# Fitting a Nanobody to an Acidic Site on a DUF1573 Protein

A surface that mixes acidic and hydrophobic groups poses a chemical problem: nonpolar side chains favor burial, while carboxylates are costly to strip of water. The site considered here, on a DUF1573 domain-containing protein from Persicobacter, has this mixture along its β-strands and adjoining loops. The binder is a 122-residue nanobody (VHH).

Target sequence: MKSAWIIFWMLVFSSAVFAQQHPIVKWENEVVDFGEITEGEEIEVAFAVVNEGGEPLIISKVMSTCGCTIPEWPHDPIYSGEKSKIVVKFNSTGKVGRQNKLIRVVCNVVEGYKVLRLSGQVVPKEMEN

Starting nanobody: ELQLVESGGGLVQAGGSLTVSCAASGRTISTYDMAWSRQAPGKERELVAGINTQGVTRYADTVKGRFTISRDNAKNTLYLQMNSLKPEDTAMYYCAARGGRGSFKLSSYDYWGQGTQVTVSG

Predicted complex (target, then binder):
Amino acid sequence: MKSAWIIFWMLVFSSAVFAQQHPIVKWENEVVDFGEITEGEEIEVAFAVVNEGGEPLIISKVMSTCGCTIPEWPHDPIYSGEKSKIVVKFNSTGKVGRQNKLIRVVCNVVEGYKVLRLSGQVVPKEMEN
Amino acid sequence: ELQLVESGGGLVQAGGSLTVSCAASGRTISTYDMAWSRQAPGKERELVAGINTQGVTRYADTVKGRFTISRDNAKNTLYLQMNSLKPEDTAMYYCAARGGRGSFKLSSYDYWGQGTQVTVSG
């Protein structure tokens, strides 16, 4: 009777420890509207992130749809309570029209990744005669 | 009505750093696109950096990689961090705001501060 209770408490405690295996990722903004820009302009946005969980946040890859570059993203673990950022640049040359750029952040969250979005409108340059 | 007051200007050595601030009053800046411009002696005023309500930034080519614009909506304040300063960065620096969408042009900004002087020696 007493030995069974001791084993039960040990198993319950062990299960609780395993349930704490993932970071808690918080983005300041997951979706950013760059507004309206003229073709040829380059813009920059920082997607700020905080790990509010106990496990280190590890980003292994950052990918974007066509037209963006990712000049800065954290390669080291982001520990509990630490802030970091992913910097995205978008060059609008040759990209007149509505834009909707996705950034996939491959990391050690339950879903295996997070998605950020950069959207806005690119208008043509004024034509000189 | 929105009022903008710049501060933090001064004399700095070439290669140095300086942060200028723009305190807003009358309205919160959270719904405003904000910018910094500058006017050097004998030159026309030029935009140097802009930031929209969503934190998207843009920079003039002459300051890219050296200047960083940021906003703190809780403090109702706009900042410009200037690194690797050059004598040609010497100018009066002005804070600007607009309540709607617009292009990155001086004429698209409706509210202006009085300016703060930045002088880069060397």
């Amino acid at each position: 009777m007493k030995s069974a209770w001791i084993i039960f408490w040990m198993l319950v405690f062990s299960s609780a420890v395993f349930a704490q295996q993932h970071p808690i990722v918080k983005w300041e903004n997951e979706v950013v509207d760059f507004g309206e820009i003229t073709e040829g302009e380059e813009i920059e946005v920082a997607f700020a992130v905080v790990n509010e969980g106990g496990e280190p946040l590890i980003i292994s890859k950052v990918m974007s749809t066509c037209g963006c570059t990712i000049p800065e993203w954290p390669h080291d673990p982001i520990y509990s309570g630490e802030k970091s950022k992913i910097v995205v640049k978008f060059n609008s040359t040759g990209k007149v029209g509505r834009q909707n750029k996705l950034i996939r952040v491959v990391c050690n969250v339950v879903e295996g990744y997070k998605v950020l979005r950069l959207s806005g409108q690119v208008v043509p340059k004024e034509m000189e005669n | 009505e929105l009022q903008l007051v710049e501060s933090g200007g001064g004399l700095v050595q070439a290669g140095g750093s300086l942060t200028v601030s723009c305190a807003a009053s009358g309205r919160t800046i959270s719904t405003y696109d904000m910018a910094w411009s500058r006017q050097a002696p004998g030159k026309e005023r030029e935009l140097v950096a802009g930031i929209n309500t969503q934190g998207v930034t843009r920079y003039a080519d002459t300051v890219k990689g050296r200047f960083t614009i940021s906003r703190d909506n809780a403090k109702n304040t706009l900042y410009l961090q200037m690194n690797s300063l050059k004598p040609e960065d010497t100018a009066m620096y002005y804070c600007a705001a607009r309540g709607g969408r617009g292009s990155f042009k001086l004429s698209s900004y409706d509210y202006w501060g009085q300016g703060t002087q930045v002088t880069v020696s060397g």

Every structure and every effect on binding described here is computed rather than measured. Residues are numbered sequentially along each chain, not by an antibody convention. Each mutant is made from the running best, initially the starting nanobody, and compared with it.

## Mutant 1: Arg101→Tyr

With Arg101→Tyr installed, the nanobody is predicted to be an inferior binder. The change replaces a positive charge in CDR3 with a neutral aromatic ring. Losing a cation may be unfavorable near an acidic surface, but neither version can be placed reliably on the target, so no contact supports that inference. The starting design remains the running best.

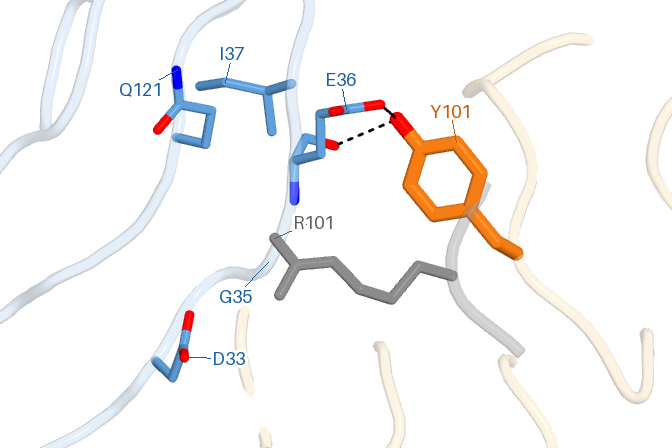
The Arg101→Tyr change is shown with the old side chain in gray, the new one in orange, and target Asp33, Gly35, Glu36, Ile37 and Gln121 in blue. The close-ups each come from a single predicted structure, whose polar contacts are dashed; the text follows the consensus of the predictions, so the two can differ.

## Mutant 2: Val56→Trp

Val56→Trp is worth a look, because it leaves predicted binding about where it was despite greatly enlarging a CDR2 side chain. The binding mode is uncertain both before and after, so the tie says little about what this position would tolerate in a well-formed interface. Val56 stays.

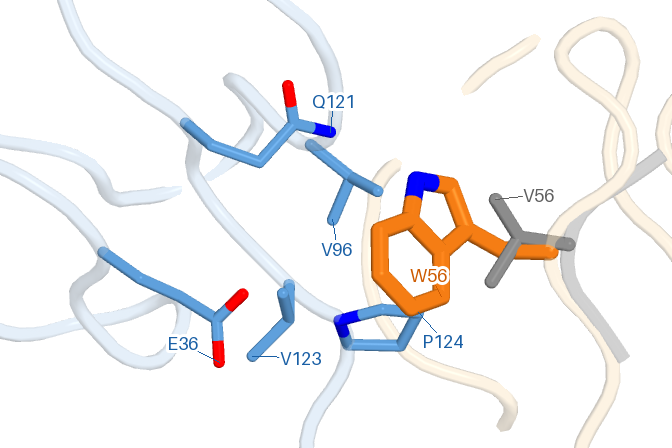
Val56→Trp is shown near target Glu36, Val96, Gln121, Val123 and Pro124, with the old binder superimposed on the new pose.

## Mutant 3: Gly55→Arg

Gly55→Arg likely gives a better binder than the running best, according to the prediction. The previously ill-defined complex now has a definite arrangement, in which Arg55 of CDR2 forms a salt bridge with target Glu28. Glycine has no side chain to offer, whereas a long, cationic one can plausibly anchor the loop to the acidic surface. The change is carried forward.

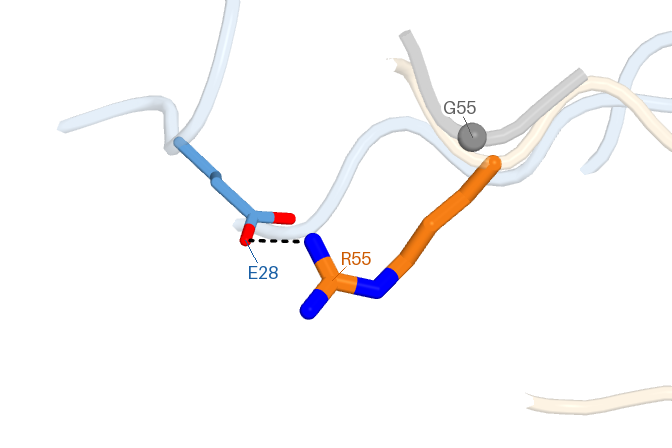
Gly55→Arg is shown with target Glu28.

## Mutant 4: Arg101→Gly

The Arg101→Gly variant is expected to bind less tightly than the running best. Arg101 now makes a salt bridge with target Asp33, and with glycine in its place the nanobody has no dependable orientation. The lost charge pair is a reasonable explanation, though extra flexibility in CDR3 may contribute. Arg101 is retained.

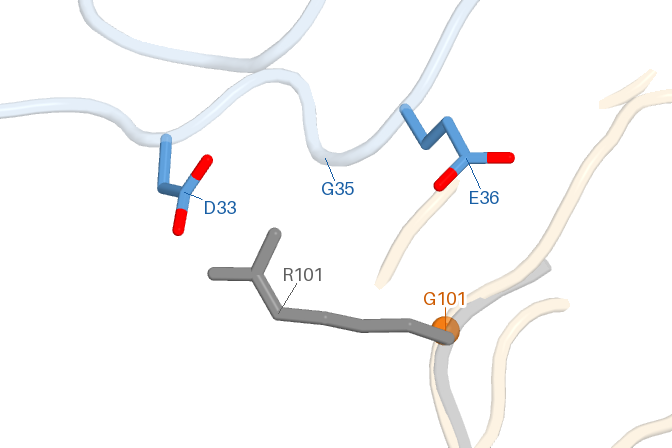
Arg101→Gly appears beside target Asp33, Gly35 and Glu36.

## Mutant 5: Arg58→Leu

The change under evaluation is Arg58→Leu, and the result is a far tighter predicted binder than the running best. Arg58, in CDR2, forms a salt bridge with target Glu41; leucine instead rests against target Glu41 and Ile43. Nonpolar packing appears to be worth more here than the ion pair.

CDR3 also adjusts. Binder Phe104 gains contact with target Ile37, and binder Arg101 hydrogen-bonds to the backbone of target Gly35, although it also approaches the like charge of target Arg98. The benefit may therefore extend beyond the changed residue. Leu58 joins Arg55 in the running best.

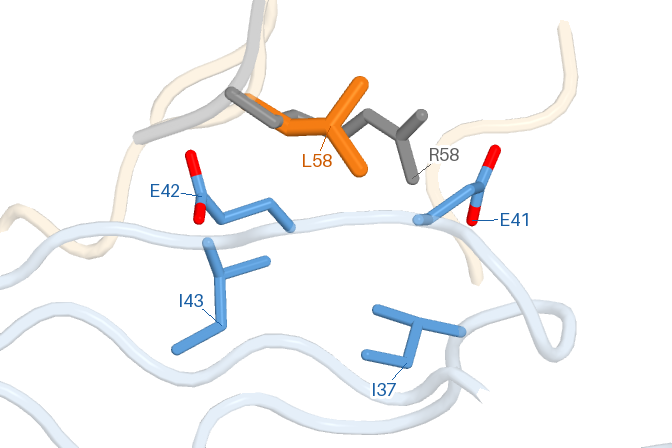
Arg58→Leu is shown with target Ile37, Glu41, Glu42 and Ile43.

## Mutant 6: Asn52→Tyr

With Asn52→Tyr installed, the nanobody is predicted to be a greatly inferior binder. Asn52 of CDR2 hydrogen-bonds to the backbone of target Asp33, while the tyrosine mutant cannot be positioned with confidence. A bulky ring probably cannot reproduce a bond made at such short reach. Asn52 stays.

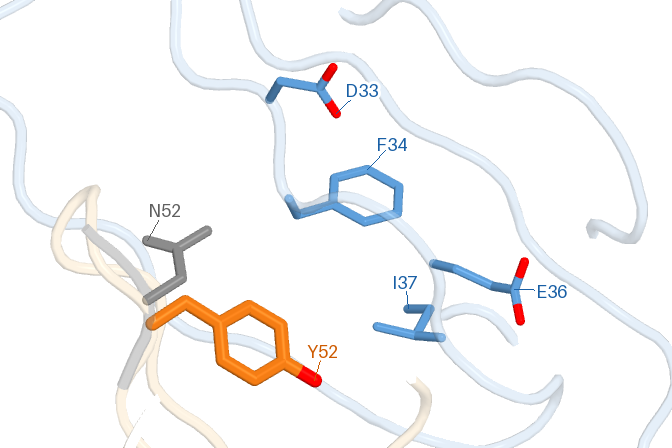
Asn52→Tyr is drawn alongside target Asp33, Phe34, Glu36 and Ile37.

## Mutant 7: Thr57→Pro

Thr57→Pro merits attention, because it severely impairs modelled binding. Thr57, in CDR2, hydrogen-bonds to the backbone of target Glu44 through both its own backbone and its side chain. Proline has neither an amide hydrogen nor a hydroxyl, and its ring restricts the main chain. It probably disrupts this strand-like pairing, and no reliable complex emerges. The change is discarded.

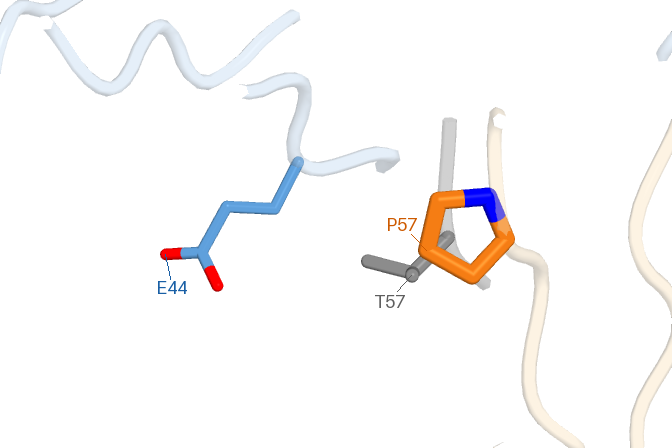
Thr57→Pro is shown with target Glu44.

## Mutant 8: Arg101→Leu

The Arg101→Leu variant is expected to bind far less tightly than the running best. Arginine pairs with target Asp33, and it both contacts target Gly35 and hydrogen-bonds to that residue's backbone. Leucine makes no consistent contact, and binder Phe104 also parts from target Ile37. Any relief of repulsion from target Arg98 seems too small to compensate. Together with the tyrosine and glycine results, this suggests a need for arginine's charge and hydrogen-bond donors. Arg101 is kept.

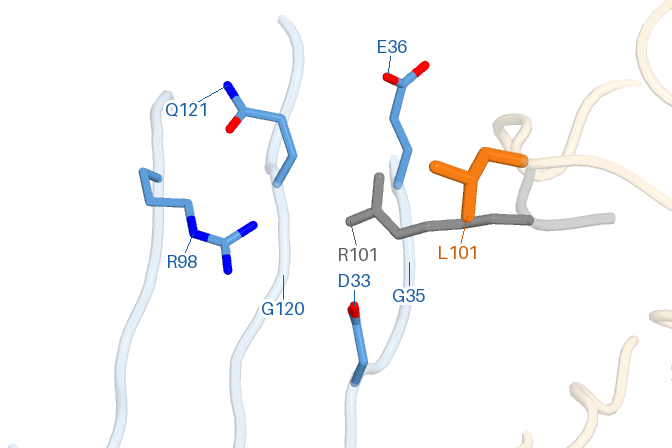
Arg101→Leu appears with target Asp33, Gly35, Glu36, Arg98, Gly120 and Gln121.

## Mutant 9: Val56→Thr

The change under evaluation is Val56→Thr, and the result is a far looser predicted binder than the running best. Val56 sits against a hydrophobic cluster of target Phe34, Ile43 and Val45; with threonine, the binding mode becomes uncertain. The two side chains have nearly the same shape, so the likely cost is burying a hydroxyl where a methyl group was. Valine remains.

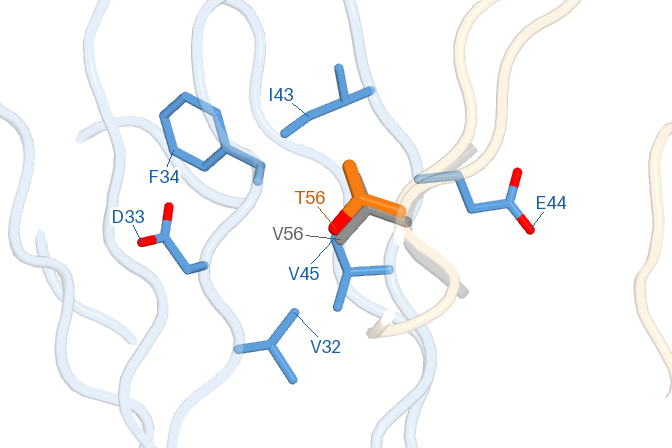
Val56→Thr is shown among target Val32, Asp33, Phe34, Ile43, Glu44 and Val45.

## Mutant 10: Ser103→His

With Ser103→His installed, the nanobody is predicted to be an inferior binder. Ser103 of CDR3 touches target Glu36. Histidine keeps that contact, reaches target Val123 and Glu128, and hydrogen-bonds to the latter. However, binder Phe104 leaves target Ile37, and binder Lys105 loses its salt bridge to target Glu126. These neighboring losses apparently outweigh the local gains, and Ser103 stays.

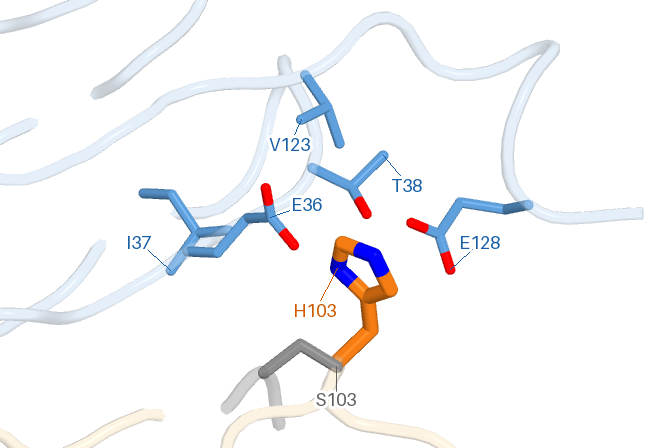
Ser103→His is drawn with target Glu36, Ile37, Thr38, Val123 and Glu128.

## Mutant 11: Arg55→Asn

With Arg55→Asn in place, predicted binding is weaker. The salt bridge to target Glu28 gives way to glancing contacts with target Glu28, Glu44, Val45 and Ala46, probably because asparagine is shorter and uncharged. Elsewhere, binder Arg101 loses its hydrogen bond to target Gly35 and its proximity to target Arg98, while binder Lys105 separates from target Glu126. Arg55 is retained.

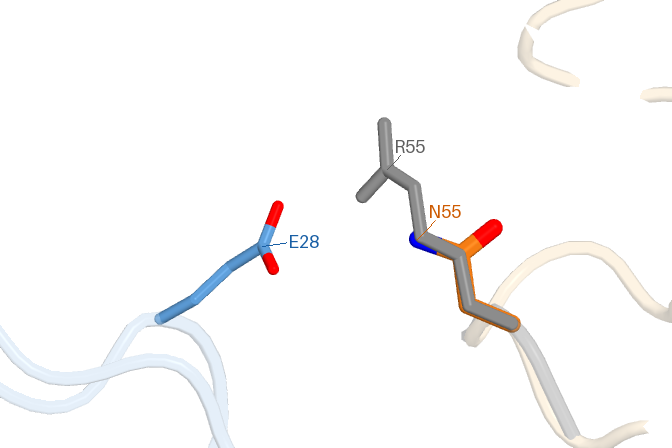
Arg55→Asn is shown with target Glu28.

## Mutant 12: Gln54→Arg

Gln54→Arg is worth a look, because it sharply weakens computed binding. Gln54, in CDR2, hydrogen-bonds to the backbone at target Val31 and Asp33 and lies against Val32 between them. The arginine mutant has no well-defined placement. Glutamine's amide can both donate and accept hydrogen bonds, whereas a guanidinium group only donates, which may explain why a complementary charge is no substitute. Gln54 stays.

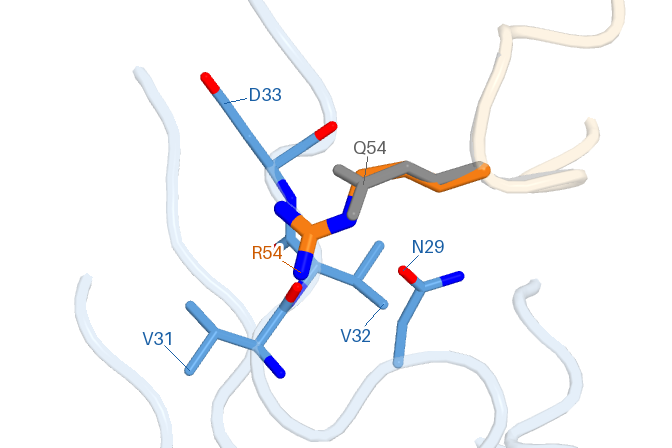
Gln54→Arg is shown near target Asn29, Val31, Val32 and Asp33, with the mutant superimposed on the earlier design's pose.

## Mutant 13: Phe104→Trp

Phe104→Trp likely gives a better binder than the running best, according to the prediction. Both aromatic side chains contact target Ile37 from CDR3, but tryptophan also hydrogen-bonds to the backbone of target Phe34. Its indole NH, which phenylalanine lacks, is a plausible source of the gain.

Other contacts shift as well. Binder Gln54 now touches target Asn29. Binder Arg101 settles against target Asp33, moves its hydrogen bond from the backbone of Gly35 to that of Asp33, and no longer lies near target Arg98. The salt bridge from binder Lys105 to target Glu126 is lost. Trp104 is carried forward.

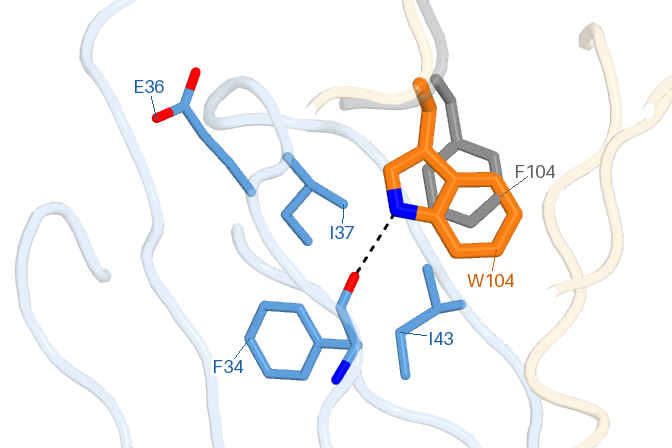
Phe104→Trp appears with target Phe34, Glu36, Ile37 and Ile43.

## Mutant 14: Asn52→Lys

The Asn52→Lys variant is expected to bind less tightly than the running best. Lysine gives up the hydrogen bond to the backbone of target Asp33 and only grazes that residue and target Phe34. Binder Arg55 gains a backbone hydrogen bond with target Ala46 and contacts with Ala46 and Ala48, but binder Arg101 loses its hydrogen bond to target Asp33 and its packing against Asp33 and Gly35. As with tyrosine, a larger side chain seems unable to replace the compact amide. Asn52 is kept.

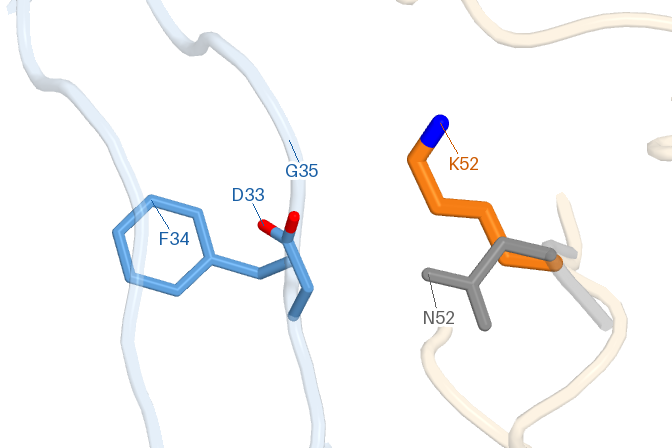
Asn52→Lys is drawn beside target Asp33, Phe34 and Gly35.

## Mutant 15: Val56→Phe

The change under evaluation is Val56→Phe, and the result is a far looser predicted binder than the running best. Valine's fit against target Phe34, Ile43 and Val45 gives way to an uncertain binding mode. Phenylalanine is hydrophobic but probably too large for the space. The still larger tryptophan was neutral in mutant 2, presumably because that background had no settled interface to disrupt. Val56 stays.

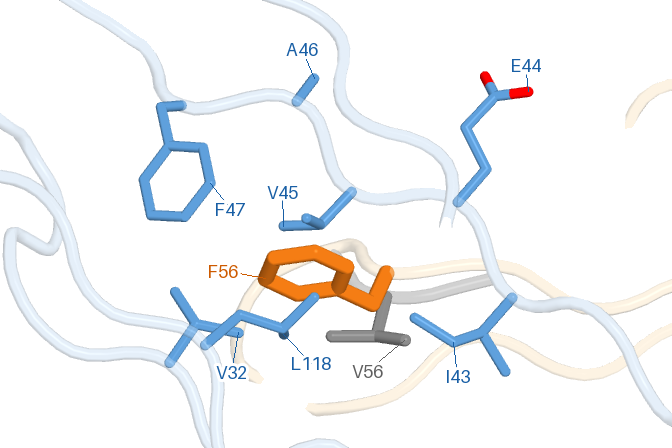
Val56→Phe is shown near target Val32, Ile43, Glu44, Val45, Ala46, Phe47 and Leu118, with the mutant superimposed on the earlier design's pose.

## The resulting design

The best design of the series is Gly55→Arg/Arg58→Leu/Phe104→Trp. It has a confidently modelled interface and is predicted to bind far better than the starting nanobody.

Final sequence: ELQLVESGGGLVQAGGSLTVSCAASGRTISTYDMAWSRQAPGKERELVAGINTQRVTLYADTVKGRFTISRDNAKNTLYLQMNSLKPEDTAMYYCAARGGRGSWKLSSYDYWGQGTQVTVSG

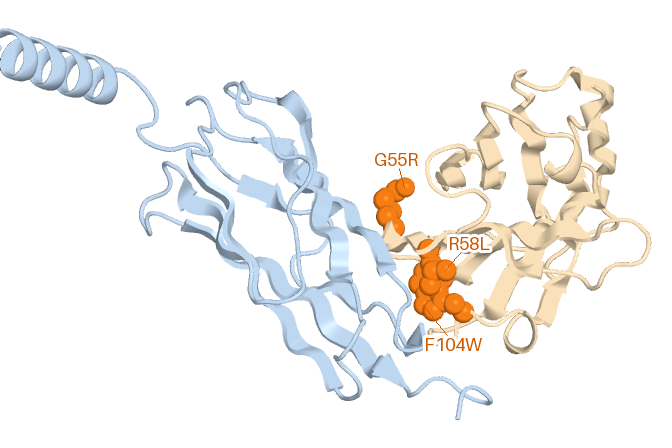
The whole final complex is shown with the target in pale blue, the binder in pale orange, and the side chains that differ from the start as orange spheres.

## What this target wants from a binder

The predictions favor a binder whose CDR2 and CDR3 hydrogen-bond extensively to the target's backbone. The amides of binder Asn52 and Gln54 engage the stretch from target Val31 to Asp33, binder Thr57 pairs with target Glu44, and binder Gly102, which was not varied, pairs with target Glu36.

They also favor well-fitted hydrophobic side chains: a small valine at binder position 56 against target Phe34, Ile43 and Val45, leucine at 58 beside target Ile43, and tryptophan at 104, which combines contact with target Ile37 and a further hydrogen bond to the backbone.

Positive charge is favored selectively, with arginine at binder positions 55 and 101 facing target Glu28 and Asp33. Despite the acidic surface, the cationic residues examined at 52, 54 and 58 fare worse than the neutral ones retained there. The predictions likewise argue against bulk at 52, polarity or extra size at 56, proline at 57, and histidine at 103, where new contacts come at the expense of existing ones.